# Mutating a nanobody against a protochlorophyllide reductase subunit B-like domain

The target is a Bacillales protein containing a light-independent protochlorophyllide reductase subunit B-like C-terminal domain.

Target sequence: MKWQDESAQLLDELMKPLPVFVRPMAKKSIKSKVEQVAQQAGAEEVNKDHVVRGYIMAAPDKSRAVTALEANQIDLSPYADLLK

Starting nanobody: QVQLQESGGGLVQAGGSLRLSCAASGSIGSINFMGWYRQAPGKQREFVAISLDGETIYAGSVKGRFTISRDNAKNTVYLQMNSLEPEDTAVYYCNVILLPEQYWGQGTQVTVSA

The two are predicted to dock like this:
Amino acid sequence: MKWQDESAQLLDELMKPLPVFVRPMAKKSIKSKVEQVAQQAGAEEVNKDHVVRGYIMAAPDKSRAVTALEANQIDLSPYADLLK
Amino acid sequence: QVQLQESGGGLVQAGGSLRLSCAASGSIGSINFMGWYRQAPGKQREFVAISLDGETIYAGSVKGRFTISRDNAKNTVYLQMNSLEPEDTAVYYCNVILLPEQYWGQGTQVTVSA
């Protein structure tokens, strides 16, 4: 599935808190969830909205996910239901 | 909150085996790395093994001797340590990575006598 450049860049930024040697495994797992989100939305390409949704769904601690997303200048108001 | 309970450490003679366990409790997401690091006296903490979704990575020094496995239903990771040598003597730490944070156990001592 094709990714917009901005979406791929966002995913890479979200991996930076992780140890370098696990980032490829983490990216693989999150890419899978993000692509599921995009496919269920009927999209042809992965955009930043899909990345944000997949990341939140993967995160066990929503407050920490919020901090990471806000550090990347993401407006979280569209995702309130996912963050409760 | 994630809490980690380690067990299985102890004293063993060279050539022997031990099995470490670490149970994680609390909010565990679908993407969680579970693994082990160790710290020998006077050395920096070093990576031993980690697992995600059936994929595993081992430090070269333990490959072929140590096996990581996990029981996802119990959120428990195991480290089977075979062919132990005195150089494996260290405090072994359970490590859990839950995006975007990581968590550490208190450590369990493994001592391998000649």

Numbering is sequential along each chain, not by an antibody scheme. The target site combines a largely hydrophobic helical face (F21, V22, M25, A26, I30) with nearby Y55 and A58, loop prolines P19 and P60, and positively charged K33 and R64.

All structures and outcomes here are computed: a predicted interface, not an experiment, decides each comparison. Each trial mutates the template, the best design so far.

## Trial 1: I28L+S30D+L99I+E101S

I28L+S30D+L99I+E101S ranks better and becomes the template. In CDR1, D30 replaces a hydrogen bond to target K33 with a salt bridge, while residue 28 still only grazes target P60. In CDR3, I99 keeps leucine's contacts with target L18, I30 and Y55 and adds A26, but S101 gives up a salt bridge to target R64. The gains may outweigh that loss, though no single mutation can be credited.

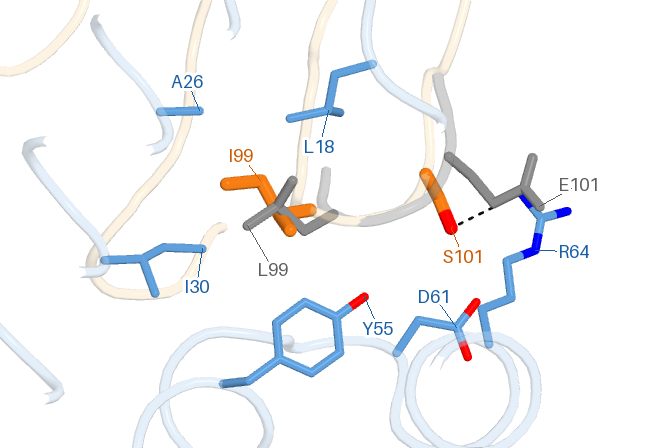
L99I+E101S with target L18, A26, I30, Y55 and R64, showing old side chains in gray, new ones in orange and target residues in blue. Here and below, any dashes link polar atoms that lie close in one sampled model; some don't hold up in repeat predictions, and the text doesn't count them.

## Trial 2: D30S+L52F+P100S+S101M

D30S+L52F+P100S+S101M ranks worse. The variant cannot be placed reliably, so only its old contacts offer clues. It removes the charge paired with target K33 and the proline resting against target R64 and A65, and either loss could contribute.

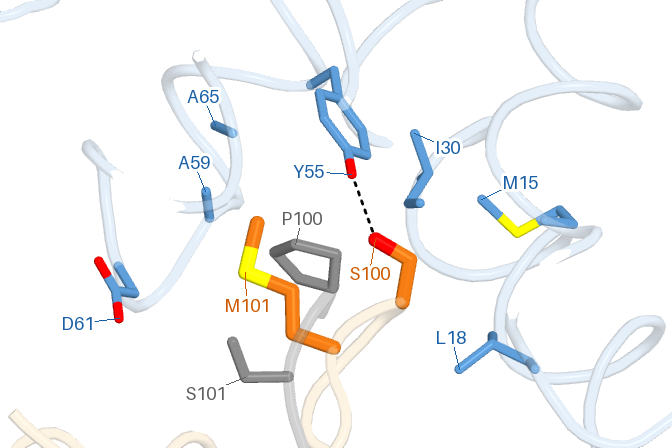
P100S+S101M near target M15, Y55, D61 and A65.

## Trial 3: F33G+I50R+Y103R

F33G+I50R+Y103R is strongly disfavored by the calculation, and its binding geometry is uncertain. In the template, F33 covers target V22, M25 and A26, I50 also meets V22, and Y103 brushes target D61. Deleting a ring and adding a charge probably both suit that hydrophobic face poorly.

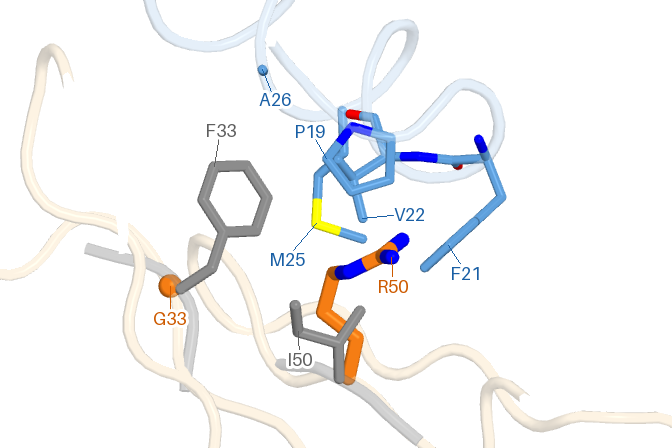
F33G+I50R laid onto the template's pose, with target F21, V22, M25 and A26.

## Trial 4: I99S

I99S alone ranks far lower. The template's isoleucine sits among target L18, A26, I30 and Y55, whereas the serine variant has no dependable pose. A small hydroxyl side chain probably leaves this hydrophobic hollow unfilled, suggesting that position 99 is an anchor.

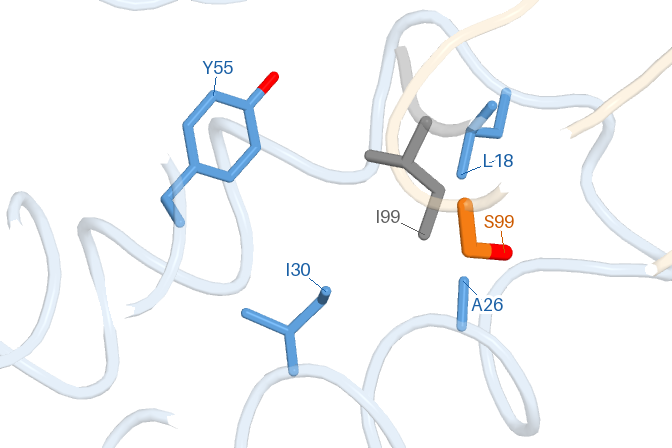
I99S among target L18, A26, I30 and Y55.

## Trial 5: F33S+L52R+I57A+I99R

With F33S+L52R+I57A+I99R, the modelled interface deteriorates sharply. Binder F33, L52 and I57 all lean on target M25 in the template, and I99 fills the hollow. The new contacts are uncertain, but small or charged replacements plausibly dismantle both nonpolar patches.

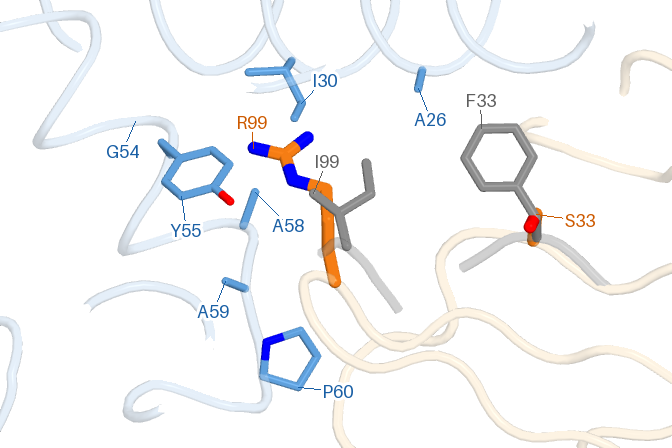
F33S+I99R laid onto the template's pose, with target A26, I30, Y55 and A58.

## Trial 6: L28E+L52N+E55R+I97F

L28E+L52N+E55R+I97F comes out far behind in the prediction, without a trustworthy pose. E55R reverses a charge that pairs with target K28, L52N makes a contact with target M25 polar, and I97F adds bulk at target P19. Repulsion, lost packing or crowding could each be responsible.

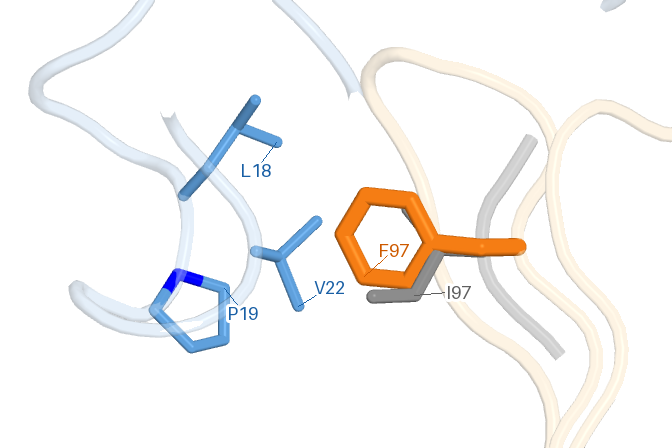
I97F beside target L18, P19 and V22.

## Trial 7: I57L

I57L ranks about the same, so the template keeps I57. This CDR2 side chain switches from target M25 to F21, apparently trading one hydrophobic contact for another of similar value.

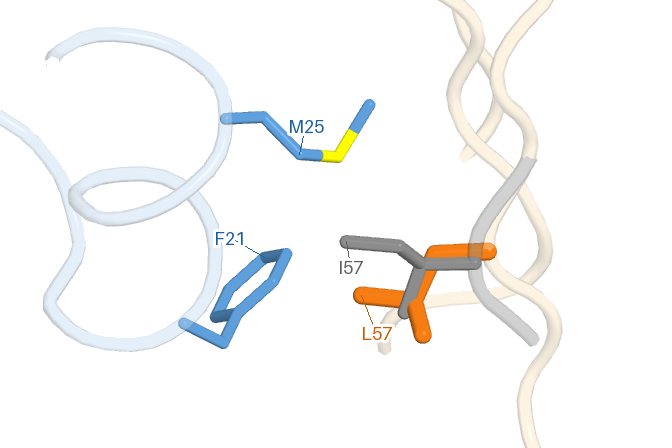
I57L with target F21 and M25.

## Trial 8: F33W+L98A+I99R+P100V

The calculation heavily disfavors F33W+L98A+I99R+P100V and leaves its placement unresolved. Putting a charge where I99 meets target I30 and Y55 is a likely cause. However, enlarging binder F33, trimming L98 away from target P60 and replacing the rigid binder P100 may also matter.

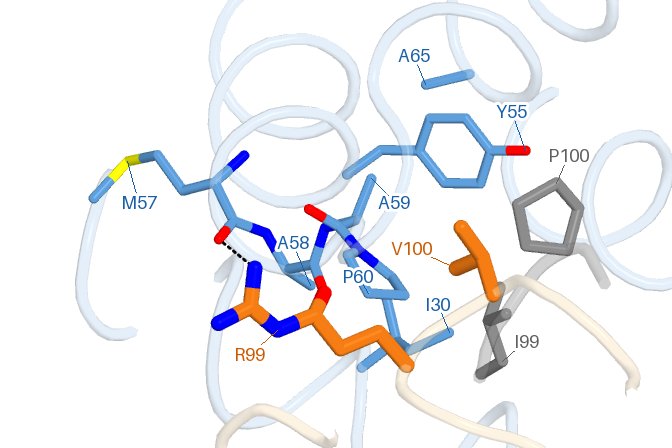
I99R+P100V near target I30, Y55, A58 and A65.

## Trial 9: S101Q

S101Q ranks higher and is carried forward. Serine only skims target D61 and R64, while the longer glutamine lies along target A59, P60 and D61 and hydrogen-bonds to the D61 backbone. The nanobody also shifts: its I50 reaches target F21 and its P100 reaches target I30, while CDR1 loses the salt bridge to target K33 and some packing. The benefit may therefore come partly from repositioning.

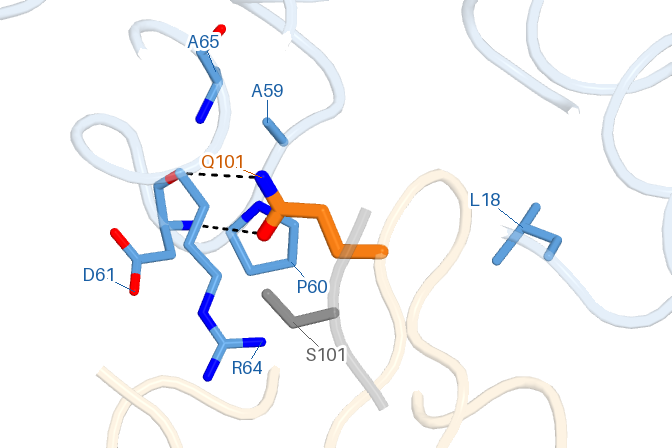
S101Q beside target A59, P60, D61 and R64.

## Trial 10: S27T+L98V+P100V+Y103E

S27T+L98V+P100V+Y103E ranks far worse, with no reliable new contacts to inspect. Binder S27 is peripheral, but in the template L98 meets target P60, P100 nestles against target I30, Y55, A58 and A59, and Y103 rests on target R64. Valines, which branch close to the backbone, may distort this closely fitted loop.

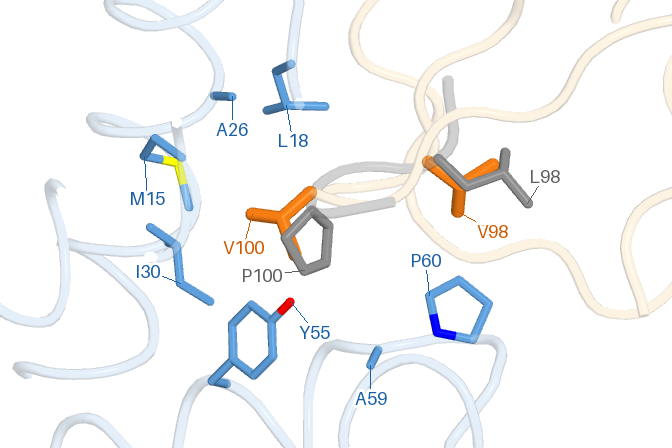
L98V+P100V near target I30, Y55, A59 and P60.

## Trial 11: L52F+P100A+Q101S

The modelled interface improves with L52F+P100A+Q101S, giving a new template. The pose shifts again, and binder residue 52 moves from target M25 to S29. A100 lies against target R64 and A65, away from the hollow that proline occupied, and S101 trades glutamine's hydrogen bond for contact with target R64. CDR1 regains its salt bridge to target K33 and its packing against target S29 and I30.

L52F also appears in the losing trial 2, and Q101S undoes an earlier gain, so a mutation's value seems to depend on its companions.

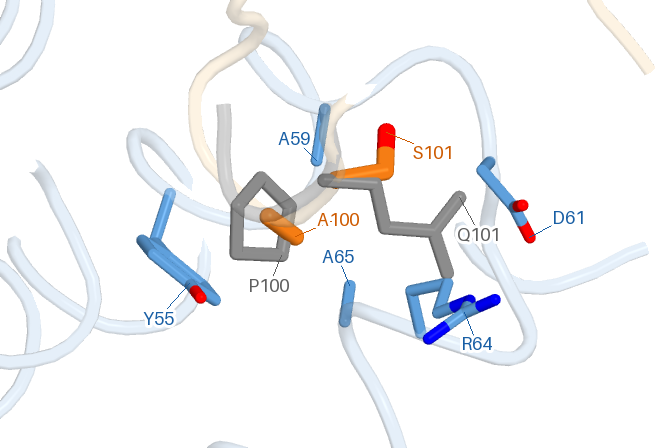
P100A+Q101S, with the old binder laid onto the new pose, near target D61, R64 and A65.

## Trial 12: F52I

F52I ranks much lower. Phenylalanine contacts target S29, whereas isoleucine meets M25. Leucine also meets target M25 in earlier templates, so that contact is unlikely to be harmful itself. More probably, this template relies on the flat ring or accommodates isoleucine's branching poorly.

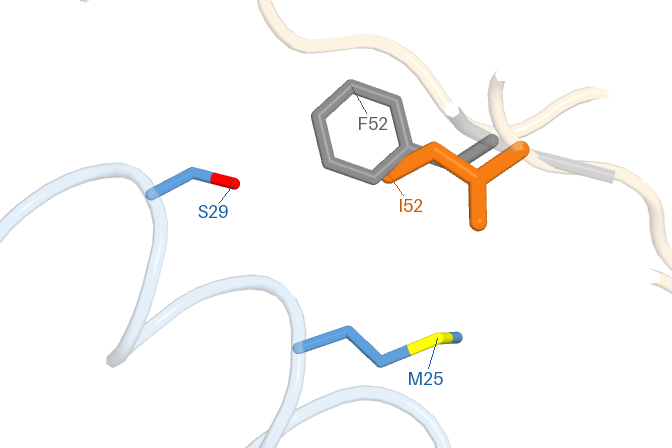
F52I with target M25 and S29.

## Trial 13: A100K

A100K falls far behind in the prediction. Alanine fits against target R64 and A65, but lysine finds no consistent partner and the nanobody adopts a different pose. A long, positive side chain probably suits neither the space nor the neighboring arginine.

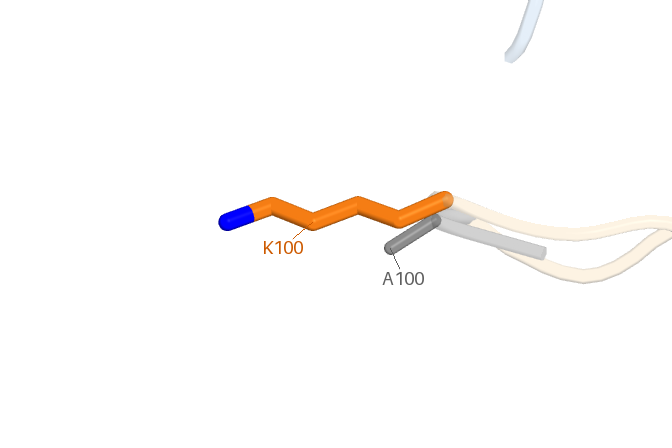
A100K, with the old binder laid onto the new pose and no target residue close enough to draw.

## Trial 14: I97V+L98W+I99V+Y103S

I97V+L98W+I99V+Y103S is strongly disfavored. Binder residues 97 to 99 keep their partners, but S103 loses tyrosine's hydrogen bond to target D61. Elsewhere, some packing against target F21, M25 and R64 disappears, while binder E55 gains a salt bridge to target K28. These changes do not clearly explain so large a drop, though the shorter valines may fill the same spaces less snugly.

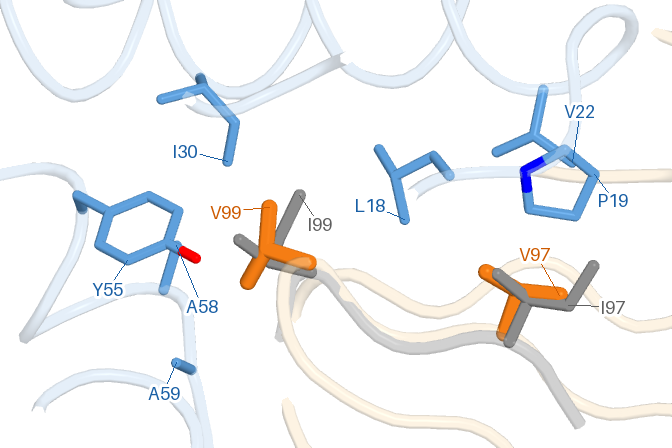
I97V+I99V with target P19, V22, I30 and Y55.

## Trial 15: L28V+F33V+S101N

L28V+F33V+S101N ranks far below the template and cannot be positioned with confidence. Binder L28 has little contact to lose, and S101 adjoins target R64. Removing the F33 ring from target V22, M25 and A26 is the likeliest cause, although it is not isolated.

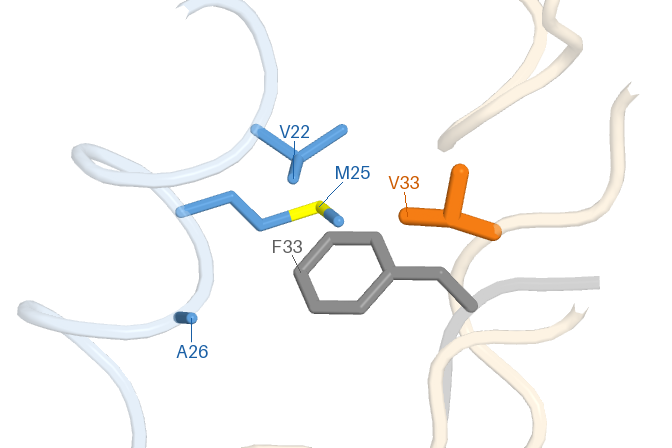
F33V facing target V22, M25 and A26.

## Trial 16: G29L+F52L+Y103M

The prediction puts G29L+F52L+Y103M far behind, with its pose in doubt. The variant lacks the ring that meets target S29 and the tyrosine that bonds to target D61. It also replaces a flexible glycine near target P60. Any of these could contribute.

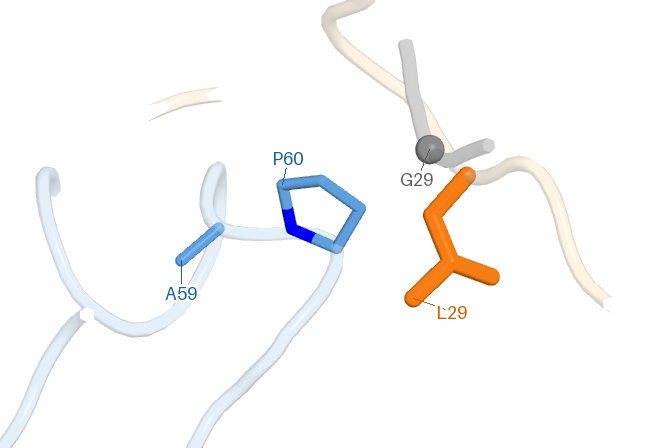
G29L near target A59 and P60.

## The final design

The best design comes from trial 11 and carries I28L+S30D+L52F+L99I+P100A+E101S. It ranks far better than the start, and its interface is predicted with moderate confidence.

Final nanobody: QVQLQESGGGLVQAGGSLRLSCAASGSLGDINFMGWYRQAPGKQREFVAISFDGETIYAGSVKGRFTISRDNAKNTVYLQMNSLEPEDTAVYYCNVILIASQYWGQGTQVTVSA

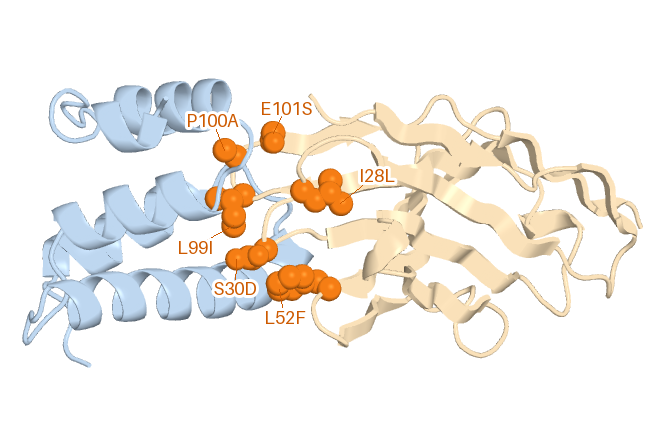
The final complex, with the target in pale blue, the binder in pale orange and side chains that differ from the start as orange spheres.

## What this target wants from a binder

The predictions favor a hydrophobic center. Binder position 99 suits isoleucine against target I30, Y55, A58 and A59, and position 52 suits phenylalanine against target S29 in the final setting. Single mutations support both choices. Binder F33 covers target V22, M25 and A26, and every variant replacing it ranks far worse, though always with other mutations present. Nonpolar binder residues F47, I50, I57, I97 and L98 extend the patch, with leucine tolerated at 57.

Around that center, the best-ranked binder has an acidic D30 facing target K33, a small A100 and S101 beside target R64, and Y103 hydrogen-bonding to target D61. Glutamine at 101 is also favored in a template with P100.

The calculations argue against serine at 99, isoleucine at 52 and lysine at 100. Less directly, they discourage shrinking F33 or putting charges against the target's hydrophobic face.